# Side-chain changes in a minibinder designed against a Corynebacterium HEPN domain protein

Target, a SAV-6107-like HEPN domain-containing protein from Corynebacterium: MSSVISATTGTVMGAASHHGQGTKRVGSFLSAAESLLASASAHLGEGKCDLALEDAYRAALRVAGAVNASSPVIARRKRLPTSAWDKLSLTGEVGKGWAVQFKRYSALRGRVASGIVEHPPRADVVALLDLAYAFYDDAVFGPDGAAVA

Starting minibinder, 75 residues: MLSKEEKKRKKRKEQYKKILDLEFEEAAKMFEEAGAKDIEELWKQYKENISLEDLGFTEEQEEELYERLKEKFKQ

The predicted pose of the binder on its target:
């Protein structure tokens, strides 16, 4: 049962109210990630690979935000890195695996965002979007996803 | 007329403004979905969990984003 994503039933509303601030932050970031993934898919279908890349990368950052917000390791640390990928790496081996994969796209995204690369290769955009969807699905439906949702 | 370096700077400025506008639109949607109450708290939560540095924002661009969000959701 995803909080905002499913929109098919209201049966989980009461349970969400017991989790407090952390649960509300997680839901907000996952809802934003879902919207950005849909937007990225639409841009890709229109051939706007630069916009699709940007939205896919931004979606992955929102998923990382949700994971980081729900992590007891992050909550307990006195000092944290500023990068969401570095925070995600601290959550455990699974988070580290995701962070390593998304960090490989940071340079390409930066070149596209600054205008140095006008047309990112479609294959790279498809790969990033697939990765972002997989990360989203893991955050929502994976072994720890029931606690995050 | 503009030098090569000035033309490159102008292009970079335009691209960063474009990215700022994209993030503003998405952040505004997120704040609206959260009820648009207590914009300062929503911004704090946003910053704690989204690294705008990973999106290439300078501190000045982060401040600009925040000011635009405050203006949109004036209380």

The target site is largely helical. It combines hydrophobic side chains (Phe29, Tyr57, Leu61) with basic ones (Arg25, Arg58, Arg62, Arg109), and includes small residues at Thr82 to Ala84 and at Ala113 and Ser114. The binder meets it with two helices and the loop following the second.

All structures and effects on binding described here are computed predictions, not measurements. Each design is made from, and compared with, the best one so far, called the baseline.

## 1. Binder positions 30, 48 and 55

Three changes are made to the binder: methionine 30 to glutamine, glutamate 48 to glutamine and leucine 55 to phenylalanine. The predicted outcome for binding is a large decline.

In the baseline, Met30 rests on target Ser28 and Phe29, the Glu48 backbone hydrogen-bonds to target Lys87, and Leu55 lies against target Tyr57, Leu61 and Arg109. The variant cannot be placed reliably, and the effects of its changes cannot be separated.

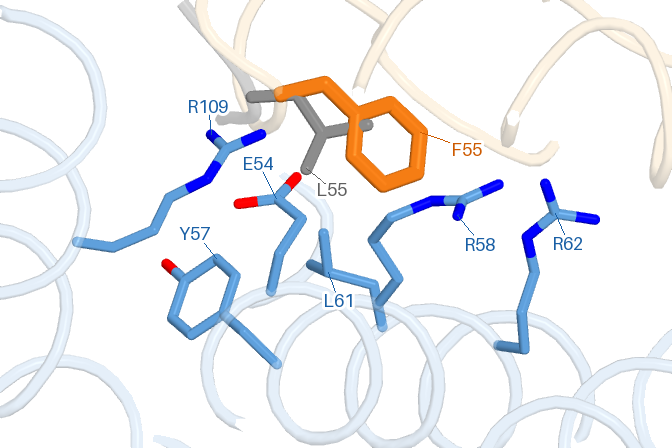
Leucine 55 to phenylalanine near target Tyr57, Leu61 and Arg109, with the old side chain gray, the new one orange and target residues blue. Here and below, any dashes link polar atoms that lie close in one sampled model; only those that persist from model to model count as bonds in the text.

## 2. Binder positions 49 and 55

This design carries asparagine 49 to phenylalanine and leucine 55 to phenylalanine, and falls far below the baseline in predicted binding.

Asn49, on binder helix 2, originally touches target Phe29. No dependable complex emerges for the variant. Phe55, shared with design 1, is a suspect, although neither design isolates it.

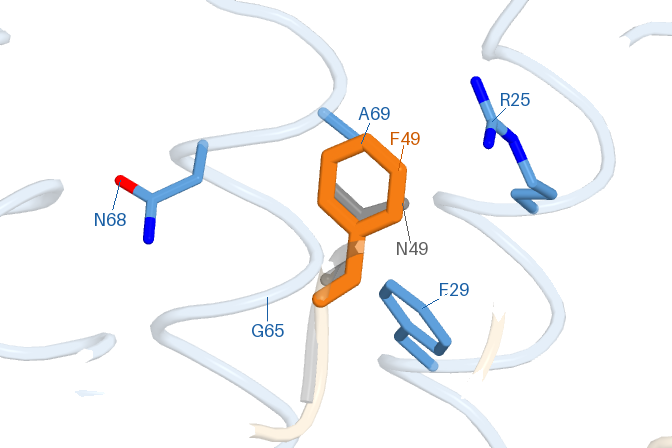
Asparagine 49 to phenylalanine near target Arg25, Phe29 and Ala69.

## 3. Binder position 51

Against the target, serine 51 to asparagine makes for a worse predicted binder.

Ser51, in the binder loop, hydrogen-bonds to the backbone of target Thr82 and sits against Ser83 and Ala84. A longer amide may not fit where the small hydroxyl does, but the variant's placement is too uncertain to confirm this.

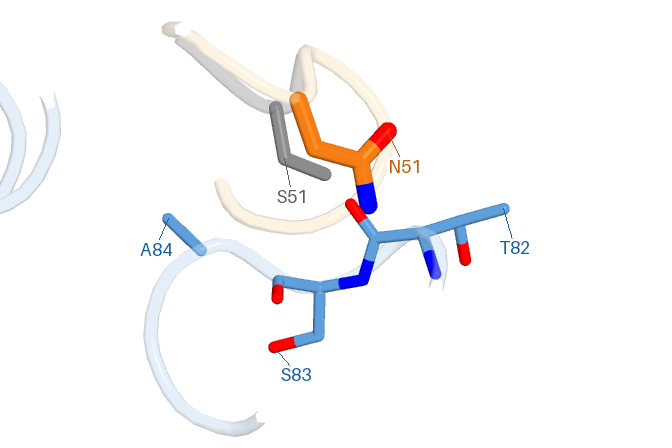
Serine 51 to asparagine beside target Thr82, Ser83 and Ala84.

## 4. Binder position 26

Changing glutamate 26 to lysine appears to hurt predicted binding severely.

Glu26, on binder helix 1, touches target Leu36 and forms no salt bridge with the target, so its contacts do not explain the loss. The variant's position is unresolved; repulsion by the arginine-rich site is one possible cause.

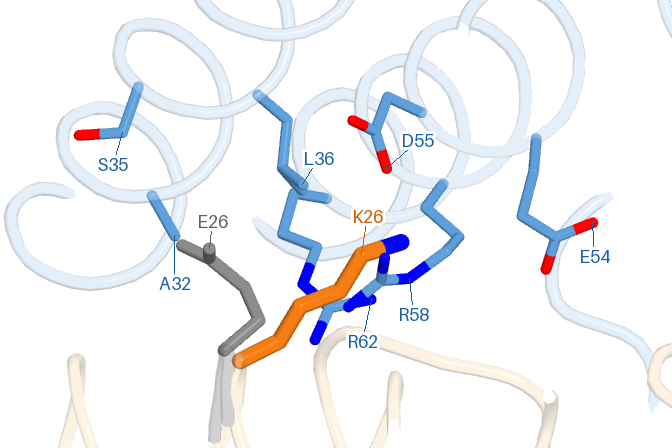
Glutamate 26 to lysine, overlaid on the earlier design's pose, near target Leu36, Arg58 and Arg62.

## 5. Binder positions 12 and 50

Two changes are made: arginine 12 to valine and isoleucine 50 to leucine. The predicted outcome is improved binding, and both are carried into a new baseline.

On helix 1, Val12 settles against target Ser114, which Arg12 only grazes. In the loop, Leu50 keeps the isoleucine's contacts with target Phe29 and Arg62 and adds Leu61, perhaps because it branches farther from the backbone. Binder Glu26 leaves target Leu36. Neither change can be credited alone.

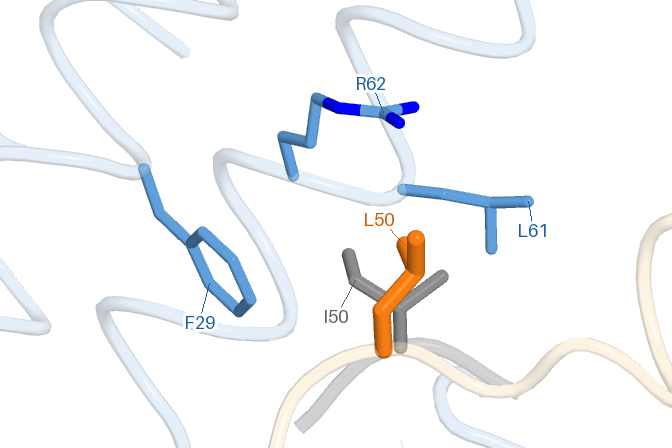
Isoleucine 50 to leucine among target Phe29, Leu61 and Arg62.

## 6. Binder position 55

The binder carrying leucine 55 to aspartate greatly underperforms the baseline in computed binding.

Leu55 now lies against target Leu61 and Arg109, and its backbone hydrogen-bonds to that arginine. Aspartate yields no well-defined complex, suggesting that a complementary charge cannot replace the nonpolar contact.

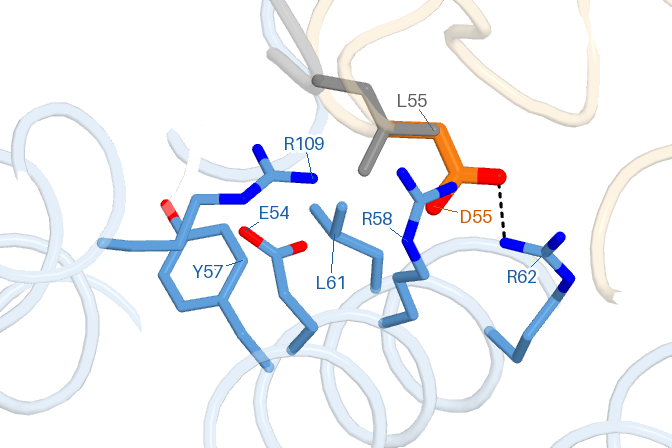
Leucine 55 to aspartate near target Tyr57, Leu61 and Arg109.

## 7. Binder positions 8, 23 and 46

Together, lysine 8 to glutamine, glutamate 23 to arginine and tyrosine 46 to asparagine make for a much worse predicted binder.

In the baseline, Lys8 touches target Ile116, Glu23 forms salt bridges with target Arg58 and Arg62, and Tyr46 meets target Phe29 while hydrogen-bonding to Arg62. The variant has no reliable placement. Facing two arginines with a third is plausibly costly, as is losing the ring.

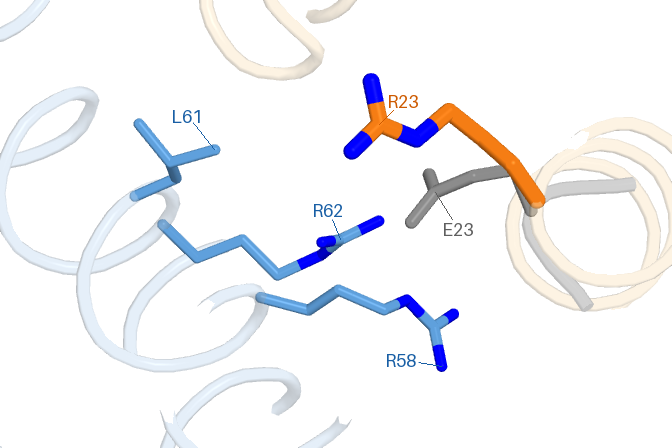
Glutamate 23 to arginine, overlaid on the earlier design's pose, near target Arg58, Leu61 and Arg62.

## 8. Binder positions 45, 51 and 55

Changing glutamine 45 to glutamate, serine 51 to aspartate and leucine 55 to tyrosine appears to weaken predicted binding sharply.

Gln45, on binder helix 2, hydrogen-bonds to target Arg25, which glutamate could in principle also do. The other changes enlarge two loop residues already sensitive to replacement and may be responsible, though the new contacts are uncertain.

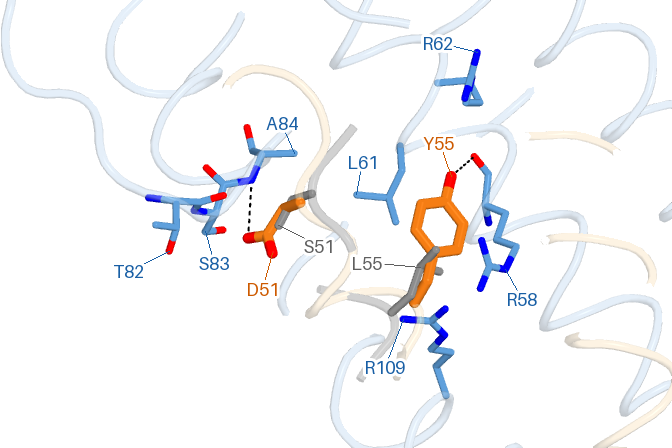
Leucine 55 to tyrosine and serine 51 to aspartate, with target Leu61, Thr82, Ala84 and Arg109.

## 9. Binder positions 22, 51 and 55

The binder receives leucine 22 to lysine, serine 51 to phenylalanine and leucine 55 to glutamate. The outcome is a steep decline in predicted binding.

Binder Leu22 hydrogen-bonds through its backbone to target Arg58, so lysine would bring like charges together. The loop also trades a small hydroxyl for a ring and a nonpolar side chain for an acid. With no trustworthy complex, any of these could be the cause.

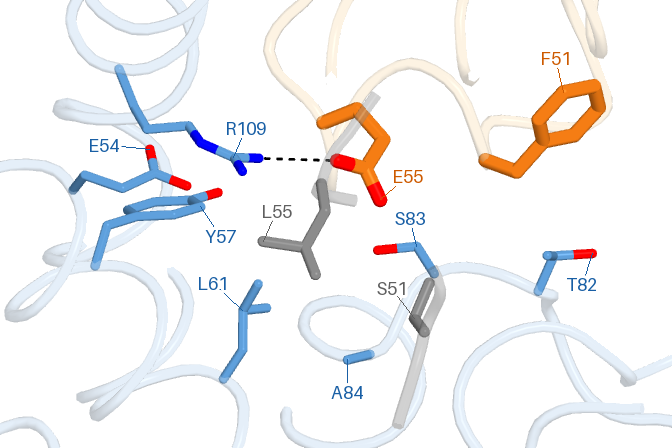
Leucine 55 to glutamate and serine 51 to phenylalanine, with target Leu61, Thr82, Ala84 and Arg109.

## 10. Binder position 55

This design carries only leucine 55 to phenylalanine, and is predicted to bind far less well than the baseline.

Phe55 keeps the contact with target Leu61 and the backbone hydrogen bond to Arg109, but its packing shifts from Arg109 to Arg58. Binder Ser51 exchanges target Ala84 for Ser83, and binder Tyr16 leaves target Ser114. The ring seems to disturb the loop's seating, which could also account for designs 1 and 2.

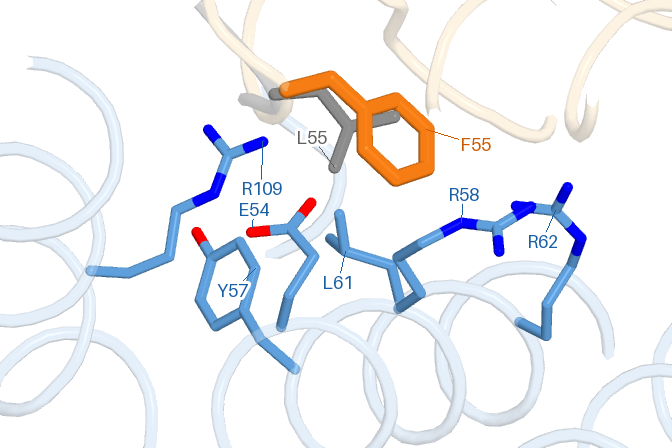
Leucine 55 to phenylalanine near target Arg58, Leu61 and Arg109.

## 11. Binder position 50

Against the target, leucine 50 to valine makes for a much poorer predicted binder.

Val50 still touches target Phe29 and Arg62 but no longer reaches Leu61. Other contacts rearrange, and binder Gln45 loses its hydrogen bond to target Arg25. Isoleucine also misses Leu61, suggesting that leucine's reach suits this patch better than a β-branched side chain.

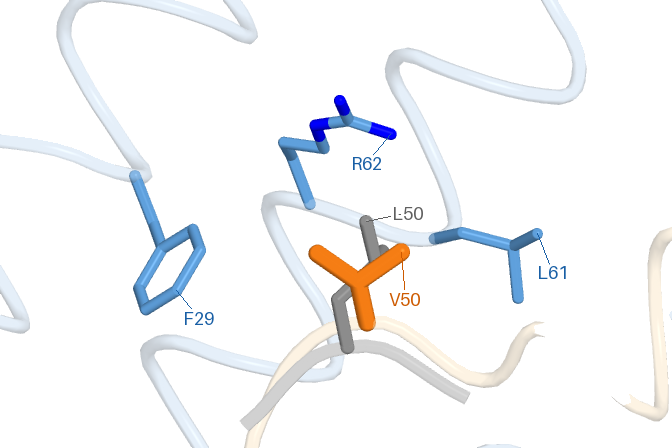
Leucine 50 to valine among target Phe29, Leu61 and Arg62.

## 12. Binder position 15

Changing glutamine 15 to methionine appears to hurt modelled binding greatly.

On helix 1, Gln15 rests on target Ser114, whereas Met15 lies against target Asp50, Glu54 and Val112. Binder Tyr16, Ile19 and Tyr46 lose contact with target Ser114, Ala113 and Phe29, respectively. Methionine offers its acidic neighbors no hydrogen bond, so its new packing may not repay these losses.

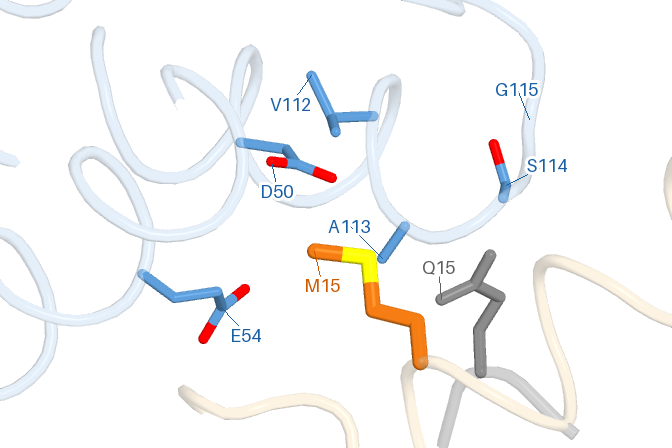
Glutamine 15 to methionine near target Asp50, Glu54, Val112 and Ser114.

## 13. Binder positions 15, 19 and 49

Three changes are made: glutamine 15 to tyrosine, isoleucine 19 to leucine and asparagine 49 to phenylalanine. Predicted binding improves, and all three enter the baseline.

Tyr15 trades target Ser114 for Glu54 and Ala113, hydrogen-bonding to the glutamate. Phe49 extends beyond the asparagine's contact with target Phe29 to Arg25, Val26 and Ala69. Leu19 only brushes the target, giving up the isoleucine's packing on Glu54 and Ala113. The rings are plausible contributors, but neither is isolated. The loss in design 2 now points more to binder Phe55 than to Phe49.

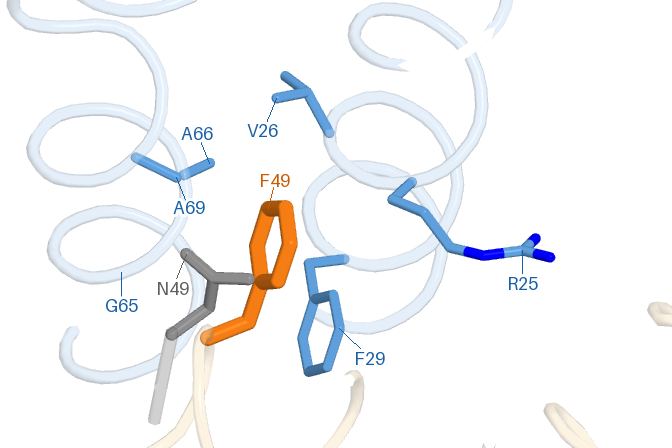
Asparagine 49 to phenylalanine near target Arg25, Val26, Phe29 and Ala69.

## 14. Binder positions 23, 30 and 55

The binder carrying glutamate 23 to aspartate, methionine 30 to glutamate and leucine 55 to lysine falls far short of the baseline in predicted binding.

Its bound arrangement is uncertain. Aspartate may be too short to bridge target Arg58 and Arg62, while the other changes put charges where nonpolar side chains cover target Phe29, Tyr57 and Leu61.

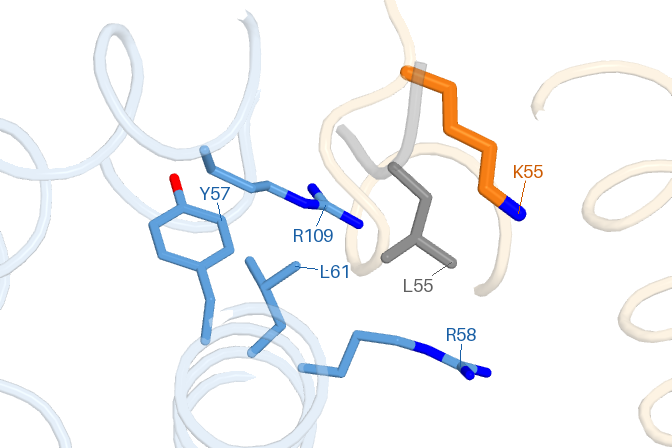
Leucine 55 to lysine near target Tyr57, Arg58, Leu61 and Arg109.

## 15. Binder positions 22, 54 and 55

Combining leucine 22 to phenylalanine, aspartate 54 to glycine and leucine 55 to methionine makes for a far weaker predicted binder.

Binder Asp54 lies against target Leu61 and Ser83 and hydrogen-bonds to the Ala84 backbone. Glycine removes that side chain and may loosen the loop. No convincing complex is obtained, and replacing either leucine could also contribute.

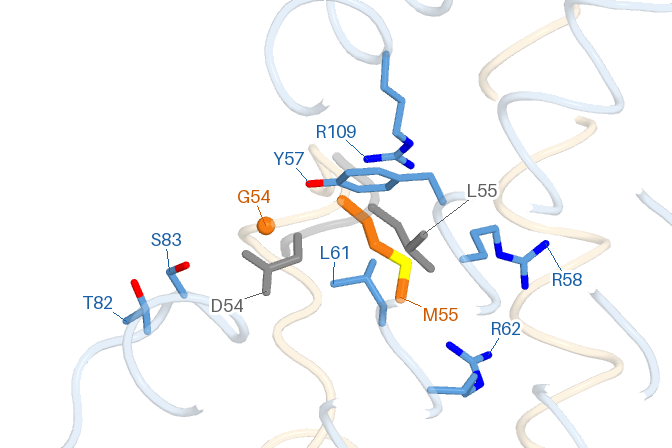
Aspartate 54 to glycine and leucine 55 to methionine, with target Tyr57, Leu61, Ser83 and Arg109.

## 16. Binder positions 22 and 54

Changing leucine 22 to histidine and aspartate 54 to glutamate appears to reduce predicted binding heavily.

His22 hydrogen-bonds to target Arg58 in place of the leucine's backbone bond. Binder Glu54 engages target Ser83, Trp85 and Arg109 but lacks the aspartate's contacts with Tyr57, Leu61 and Ala84. The longer acid may overshoot its site, although the histidine's share is unknown.

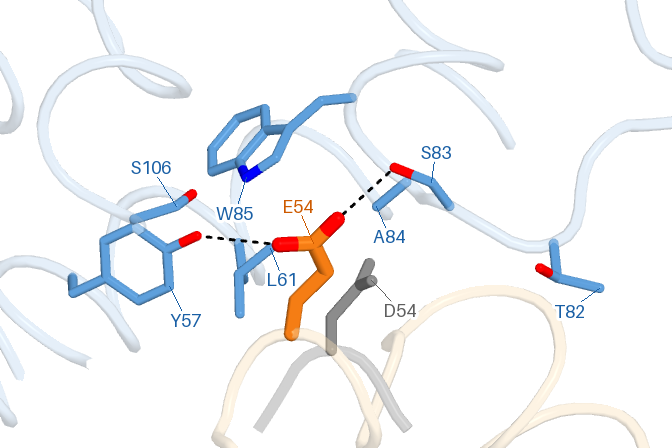
Aspartate 54 to glutamate near target Ser83, Ala84 and Trp85.

## 17. Binder position 15

A single change is made: tyrosine 15 to aspartate. The predicted outcome for binding is a large decline.

Asp15 loses the hydrogen bond and packing with target Glu54 and only skims Ala113 to Gly115. Binder Tyr46 and Phe49 also lose some packing. Taken with the glutamine and methionine results, this suggests that the position benefits from a long side chain able to donate a hydrogen bond to the target's acid.

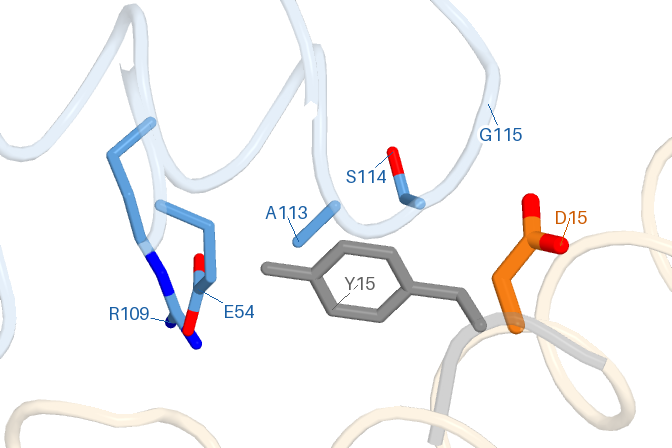
Tyrosine 15 to aspartate near target Glu54, Ala113 and Ser114.

## 18. Binder position 12

This design carries valine 12 to asparagine and outperforms the baseline in predicted binding, so the change is kept.

Val12 leans on target Ser114, whereas Asn12 hydrogen-bonds to the backbone of target Ala113. The amide can pair with a main-chain group as valine cannot, which probably explains the gain.

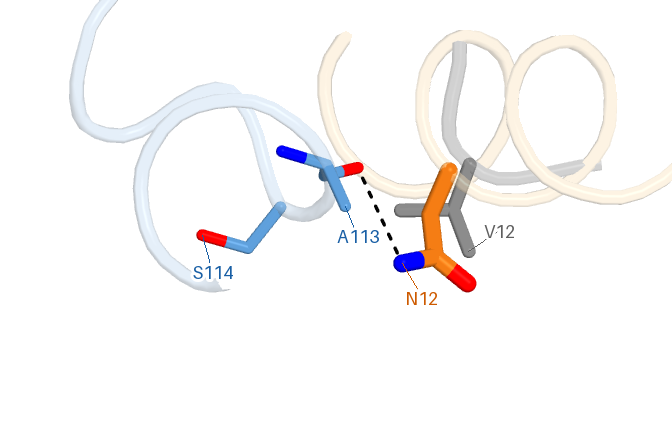
Valine 12 to asparagine beside target Ala113 and Ser114.

## 19. Binder positions 23, 34 and 54

Against the target, glutamate 23 to lysine, alanine 34 to proline and aspartate 54 to asparagine make for a much worse predicted binder.

The variant cannot be positioned with confidence. Lysine would forfeit the salt bridges to target Arg58 and Arg62, and asparagine neutralizes the acid beside target Ser83 and Ala84. Binder Ala34 scarcely reaches target Arg25, but proline could distort helix 1.

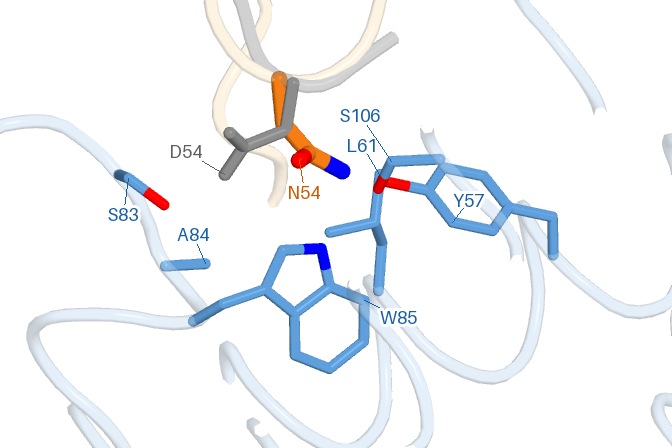
Aspartate 54 to asparagine, overlaid on the earlier design's pose, near target Tyr57, Ser83 and Ala84.

## Final design and what the predictions favor

Design 18 is the best overall, with far better predicted binding than the start. It carries five changed residues: Asn12, Tyr15, Leu19, Phe49 and Leu50.

Final sequence: MLSKEEKKRKKNKEYYKKLLDLEFEEAAKMFEEAGAKDIEELWKQYKEFLSLEDLGFTEEQEEELYERLKEKFKQ

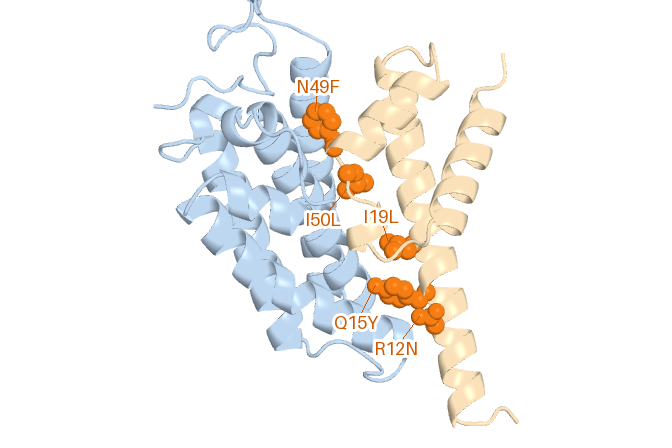
The final complex, with the target pale blue, the binder pale orange and side chains that differ from the start as orange spheres.

On binder helix 1, the predictions favor polar groups matched to specific partners: asparagine at 12 for the target's Ala113 backbone, tyrosine at 15 for target Glu54, and glutamate at 23 for target Arg58 and Arg62. Around target Phe29 they favor nonpolar and aromatic cover from binder Met30, Tyr46, Phe49 and Leu50, the last also reaching target Leu61. In the binder loop they favor a small serine at 51, a short acid at 54 for target Ser83 and Ala84, and leucine at 55 for target Tyr57 and Leu61. The case for binder positions 23, 30, 46, 49 and 54 rests on contacts and combined changes only.

Among single changes to the binder, the predictions disfavor methionine or aspartate at 15, lysine at 26, valine at 50, asparagine at 51, and aspartate or phenylalanine at 55. Although the site is rich in arginine, no design that introduces a new acidic position is predicted to bind better, so shape and nonpolar contact appear worth preserving ahead of added charge.